# Mutating a minibinder against prefoldin subunit beta

The target is prefoldin subunit beta from a Thorarchaeota archaeon.

Target sequence: MAQRLPPALEQEIQRFEALRREHETYQMMLQTLQNELSELKDTLEELGKQPDSTVTFKTIGQIMFRTEKAKLTEEMQDREKSIELRLGTLSKKREAVEAKLKELQAKIQIELGKANPRLQ

Starting binder: GLPDVLTPPSRIAAMERLLAATPRTRRHARYRRRLRRQIRGAERASRNAGIDPRPHYFYVPVPD

Co-folded model of the target and the binder:
Amino acid sequence: MAQRLPPALEQEIQRFEALRREHETYQMMLQTLQNELSELKDTLEELGKQPDSTVTFKTIGQIMFRTEKAKLTEEMQDREKSIELRLGTLSKKREAVEAKLKELQAKIQIELGKANPRLQ
Amino acid sequence: GLPDVLTPPSRIAAMERLLAATPRTRRHARYRRRLRRQIRGAERASRNAGIDPRPHYFYVPVPD
Repeated sequence: MAQRLPPALEQEIQRFEALRREHETYQMMLQTLQNELSELKDTLEELGKQPDSTVTFKTIGQIMFRTEKAKLTEEMQDREKSIELRLGTLSKKREAVEAKLKELQAKIQIELGKANPRLQ
Repeated sequence: GLPDVLTPPSRIAAMERLLAATPRTRRHARYRRRLRRQIRGAERASRNAGIDPRPHYFYVPVPD
């Protein structure tokens, strides 16, 4: 059987695990947005090399819309800026969670030593 | 004007016909690579349509 810990320490461990899950969520969201930003930048660069008459389209779900190159370029540039802003915000939130994780980890290590002197 | 709505299979099929008609030479390697990238991207967007509602952007490359 596992050794039973004081209820207050168990609560702190549960808080740490919840923060870890929150951190993982921010990591996943950041990776997804960075991938999307990279694809947008690549497409914008390549599209800029194409003639003005180049056939362009966008998809939303199962539907494709033919659109003009100039209109699509403007939409992509607006979306690029939106993603960059979101990346900044999420990166700051991830940093805040990282700081909380470090503090709570240190506190839990100290409390584990107090609750069970044999653990070190 | 023209209808704004297309189907993914018809657009992908058109790009696949362009790829099949393009010689497999070093001179055309860049153009063929651009075509394949657009085809694979459009196929992925179509497959993920049920879980990814965001817009995805494509173009039909023109040879140099």

All structures and binding outcomes here are predictions from computed models, not measurements.

## Y59F

Binder Y59, in the second strand, rests against target T43, E46, L47, Q50, T54 and T56. Does Y59F retain less predicted affinity than the starting design?

Prediction: Yes, it retains less, and the starting design remains the incumbent. The mutant cannot be placed reliably on the target. The missing hydroxyl may matter in these partly polar surroundings.

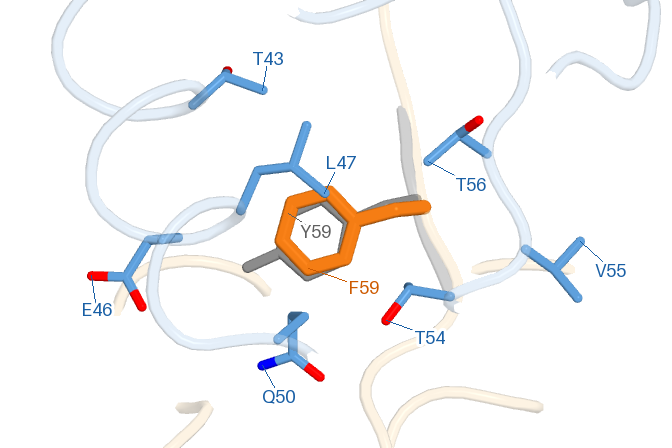
Y59F near target E46, L47 and Q50, with the old side chain gray, the new one orange and target residues blue. Throughout, dashed lines are the polar contacts of just the one model drawn; a bond that most other predictions lack is treated as absent in the text.

## L6M/Y57E

Binder L6, in the first strand, pairs its backbone with target M64. Binder Y57, in the second, lies against target L40, K58, L72, E75, M76 and R79 and hydrogen-bonds to E75. What would you expect L6M/Y57E to do to binding, if anything?

Prediction: Probably weaken it greatly. No dependable complex emerges. Glutamate seems ill suited to replace a ring among hydrophobic residues and beside acidic E75, though L6M may contribute.

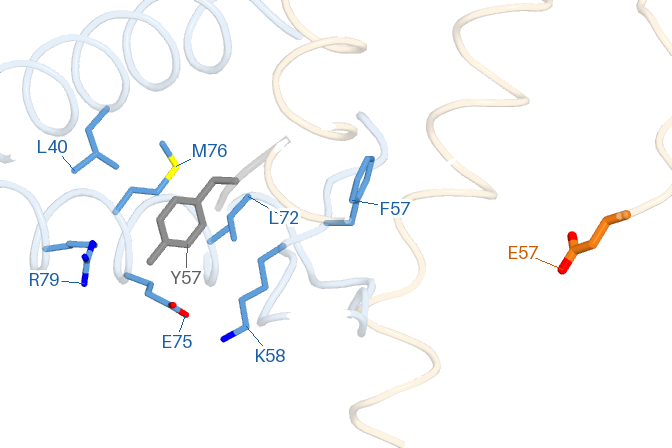
Y57E, overlaid on the earlier pose, among target L40, L72, E75 and M76.

## P8L/Y59F

Binder P8, in the first helix, only grazes target Q62, while Y59 contacts the patch around target L47. Should I prioritize P8L/Y59F?

Prediction: Yes, modelled binding rises, and this mutant becomes the incumbent. L8 packs against target Q62 and M64 and forms a backbone hydrogen bond with Q62, as does binder S46. F59 keeps the tyrosine's contacts except T43. Since Y59F alone loses ground, P8L likely drives the gain: leucine offers a longer hydrophobic side chain and the backbone NH that proline lacks.

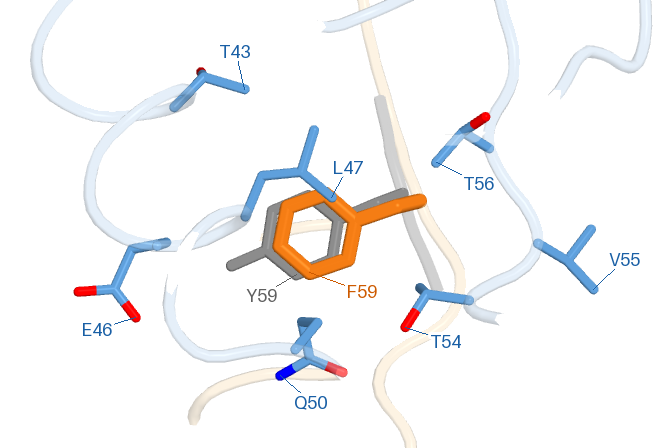
Y59F beside target E46, L47, Q50 and T54.

## S46A/H56R

Binder S46, in the second helix, hydrogen-bonds to target Q62, and binder H56, in the second strand, pairs its backbone with target T59. Is S46A/H56R neutral for binding?

Prediction: No, it is very detrimental, leaving no credible pose. Alanine removes a hydroxyl, and arginine brings positive charge near target R79. Either could be responsible.

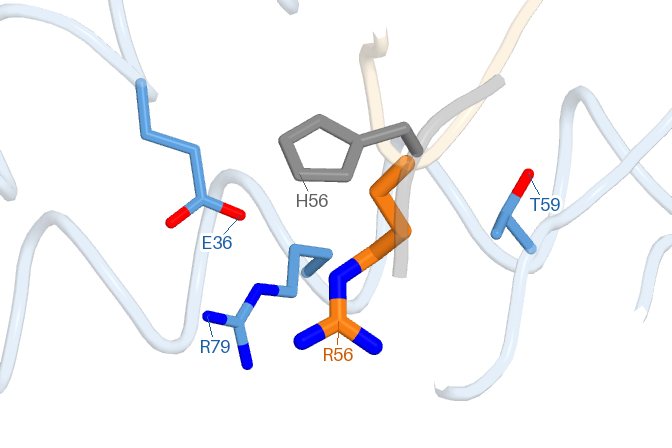
H56R with target E36, T59 and R79.

## S46L/P61T

Binder S46 hydrogen-bonds to target Q62, while binder loop residue P61 brushes target Q50. How does predicted affinity change with S46L/P61T?

Prediction: It falls sharply. The binder shifts, leaving L46 only skimming target I60 and T61 still brushing Q50. Binder L6 and L8 lose their backbone bonds to target M64 and Q62. Losing the serine's bonds may release this edge, although P61T is not tested separately.

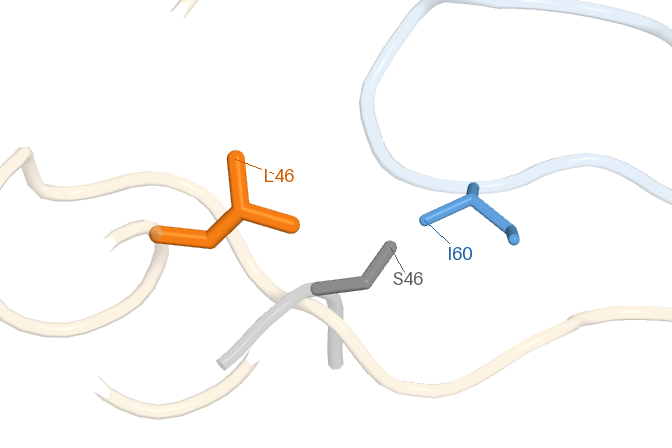
S46L near target I60, with the old binder overlaid on the new pose.

## V5A

Binder V5, in the first strand, leans on target F65. Does V5A retain less predicted affinity than the incumbent?

Prediction: No, it retains about the same, and the incumbent stays. A5 only grazes target F57 and M64. Binder L6 loses its backbone bond and L8 its packing, but binder P9 gains contact with target Q62 and F58 with target F57, which may compensate.

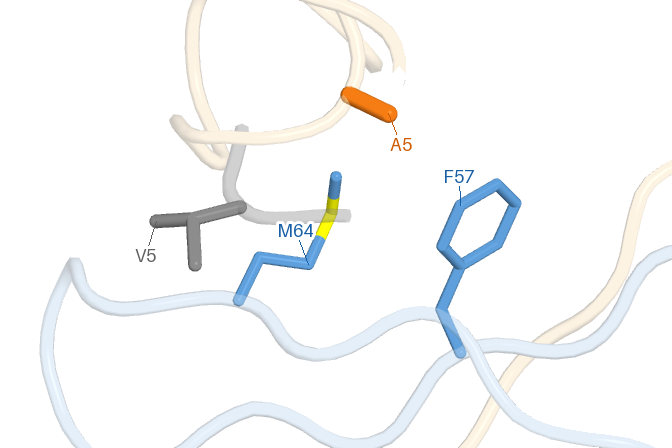
V5A near target F57 and M64, with the old binder overlaid on the new pose.

## L8I/F59S

Binder L8 touches target Q62 and M64, and binder F59 covers target E46, L47, Q50, T54 and T56. What would you expect of L8I/F59S?

Prediction: Probably much weaker binding, with no trustworthy pose. Serine cannot cover the ring's surface, and isoleucine branches closer to the backbone than leucine. Their effects cannot be separated here.

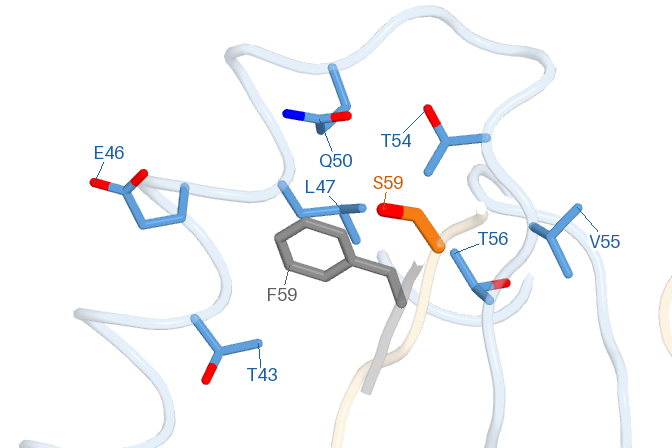
F59S, overlaid on the earlier pose, beside target L47, Q50 and T54.

## S46A

Binder S46 makes side-chain and backbone hydrogen bonds to target Q62. Should I prioritize S46A on its own?

Prediction: No, deprioritize it; modelled binding drops steeply, and no convincing complex forms. The hydroxyl appears important for holding the target's Q62 loop. This mutation alone could account for the S46A/H56R result, so H56R's effect remains unknown.

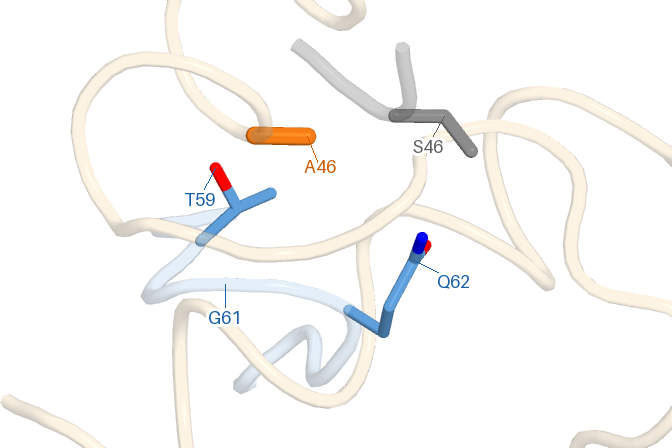
S46A, overlaid on the earlier pose, by target T59, G61 and Q62.

## R34D

Binder R34, in the second helix, forms a salt bridge with target E46. Is R34D a neutral change?

Prediction: No, it is beneficial, and the mutant becomes the incumbent, carrying P8L/R34D/Y59F. Local contacts do not explain this, since D34 puts a like charge near E46. Elsewhere, binder L2 gains packing on target F57 and a hydrogen bond to R66, and binder L6 packs against target M64. These gains may outweigh the lost salt bridge and other small losses.

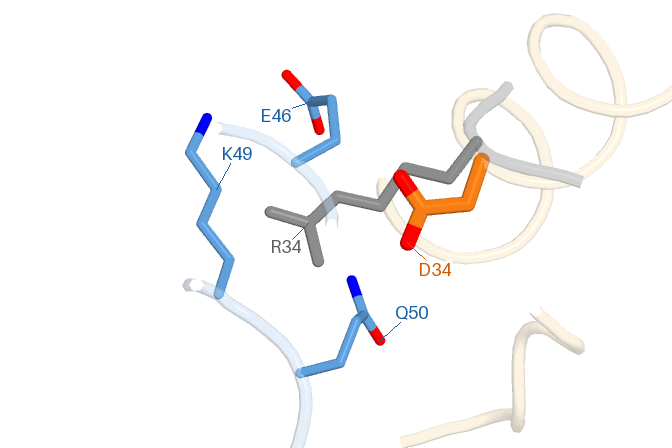
R34D near target E46, K49 and Q50.

## F59Y

Binder F59 now sits against target E46, L47, Q50 and T54. Describe the change in predicted affinity from F59Y.

Prediction: It falls a long way. Tyrosine adds contacts with target T43 and T56, but binder L2 loses its hold on target F57 and R66, and binder L6 leaves F57. Tyrosine fares better in the starting design, so the preferred ring apparently depends on the rest of the binder.

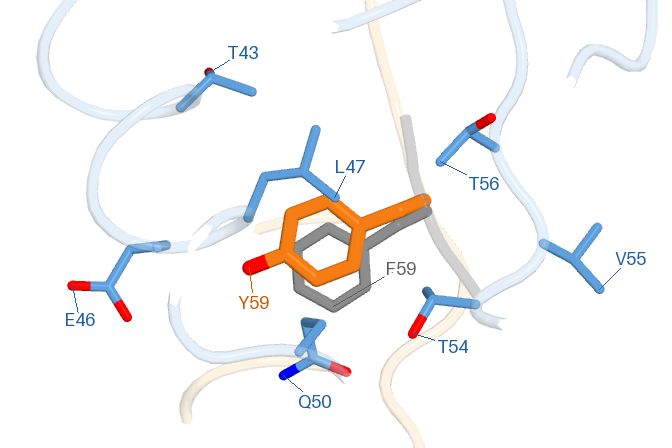
F59Y with target T43, E46, L47 and T56.

## L8D

Binder L8 nestles against target T59, Q62 and M64, with a backbone bond to Q62. Does L8D retain less predicted affinity than the incumbent?

Prediction: Yes, far less, and its placement is uncertain. A short, charged side chain is probably a poor partner for the hydrophobic M64.

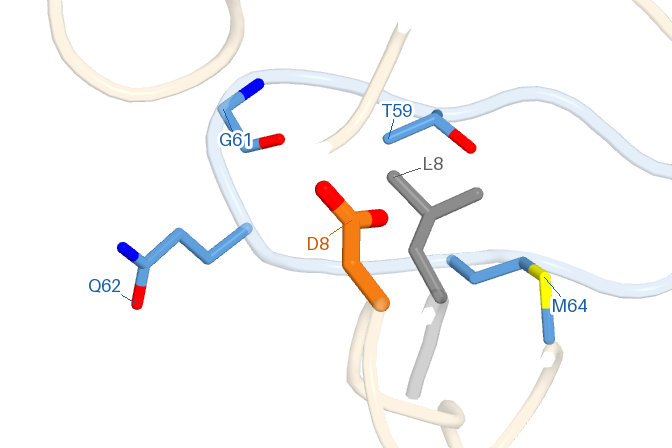
L8D by target T59, Q62 and M64.

## L6F

Binder L6 contacts target F57 and M64 and pairs its backbone with M64. What would you expect L6F to do?

Prediction: Probably weaken binding. F6 keeps the backbone bond and the F57 contact but no longer packs against M64, and binder L2 loses its contacts. The rigid ring may fit less well than leucine.

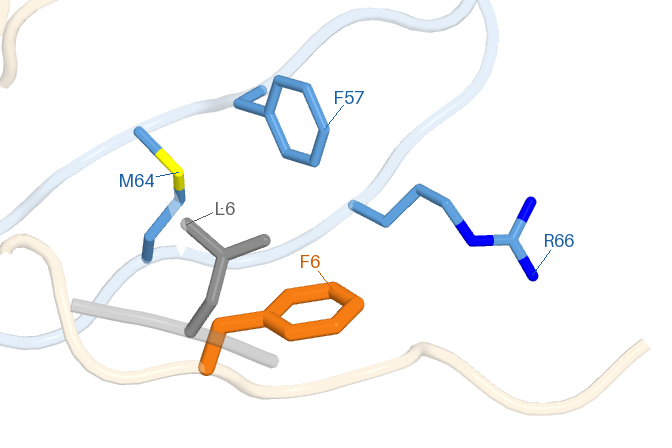
L6F beside target F57, M64 and R66.

## P55L

Binder P55, in the loop before the second strand, touches target K58 and R79, and its backbone hydrogen-bonds to R79. Should I prioritize P55L?

Prediction: No, modelled binding falls heavily, with no reliable pose. Proline's constrained backbone may help line up the strand that follows.

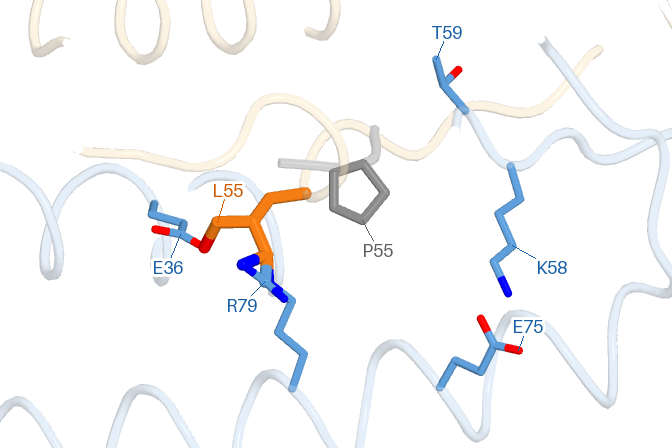
P55L near target K58, E75 and R79.

## V60A

Binder V60, just past the second strand, packs against target V55 and F57 and pairs its backbone with V55. Is V60A neutral?

Prediction: No, it is strongly detrimental, and the model finds no secure placement. Alanine could still make the backbone bond, so valine's hydrophobic bulk or its preference for an extended backbone probably matters.

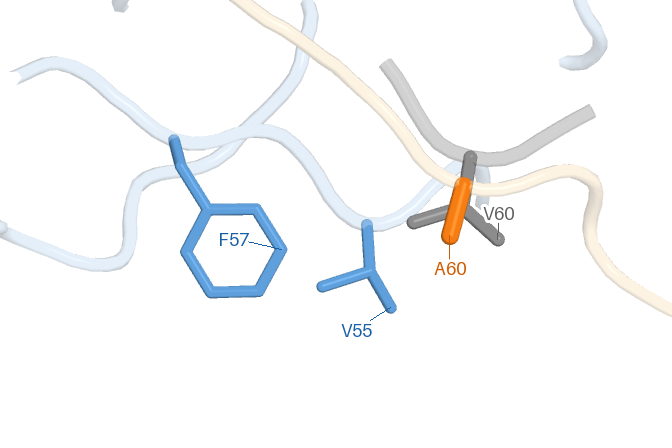
V60A next to target V55 and F57.

## L6P/F59Y

Binder L6 lies against target F57 and M64, and binder F59 against target E46, L47, Q50 and T54. How does predicted affinity respond to L6P/F59Y?

Prediction: It falls markedly. P6 keeps the leucine's contacts, while Y59 trades E46 for T56. Binder L2 loses its contacts, and binder D4 its backbone bond to target R66. F59Y alone is already costly, so the proline's share is unclear.

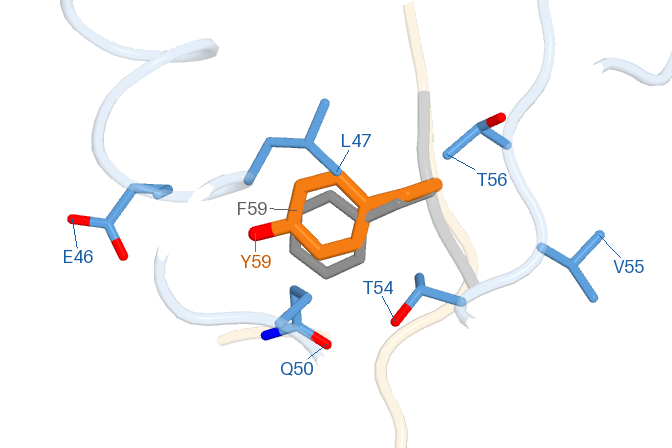
F59Y among target L47, Q50, T54 and T56.

## L8M

Binder L8 packs against target T59, Q62 and M64. Does L8M retain less predicted affinity than the incumbent?

Prediction: Yes, much less. M8 keeps the same partners and backbone bond, so local contacts do not explain the drop. Binder L2 and L6 both leave target F57, suggesting that leucine's shape helps seat the binder's N-terminal segment.

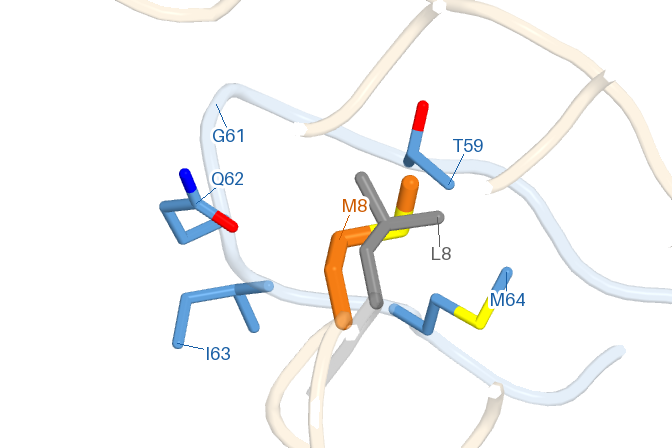
L8M with target T59, Q62 and M64.

## R37M/Y57D

Binder R37, in the second helix, forms a salt bridge with target E46. Binder Y57 lies against target L40, K58, L72 and M76 and hydrogen-bonds to E75 and R79. What would you expect of R37M/Y57D?

Prediction: Probably far weaker binding, with no believable complex. Methionine cannot keep the salt bridge, and aspartate swaps a broad ring for a small charge near E75. Either loss could be decisive.

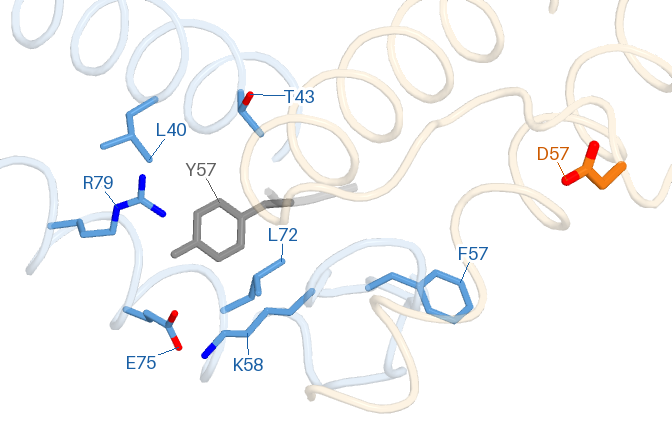
Y57D, overlaid on the earlier pose, among target L40, L72, E75 and R79.

## What this target wants

The best design overall is P8L/R34D/Y59F, with a confidently modelled interface and far better predicted binding than the start.

Final binder: GLPDVLTLPSRIAAMERLLAATPRTRRHARYRRDLRRQIRGAERASRNAGIDPRPHYFFVPVPD

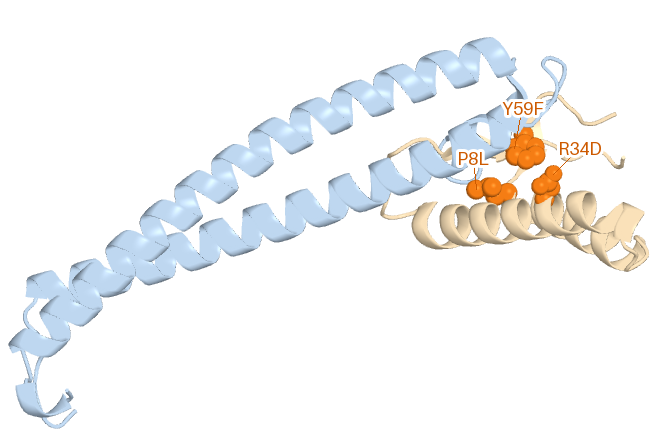
The final complex, with the target pale blue, the binder pale orange and the mutated side chains as orange spheres.

The predictions favor a binder that pairs its backbone with both target strands: binder D4, L6 and L8 along target R66, M64 and Q62, and binder H56, F58 and V60 along target T59, F57 and V55.

They favor leucine at binder positions 6 and 8, serine at 46 to hydrogen-bond with target Q62, proline at 55 and valine at 60. Position 59 seems to need an aromatic ring, with phenylalanine preferred in the final design. Y57 spans the target's helical surface and looks worth keeping, although its acidic replacements are tested only alongside other mutations. Position 5 tolerates alanine in the design tested, and aspartate beats arginine at 34 despite the neighboring target E46.

The models argue against charge at binder position 8, alanine at 46 or 60, and leucine at 55. Even conservative swaps such as L8M and F59Y deserve caution, since they keep their local contacts while the binder's N-terminal segment loses some of its own.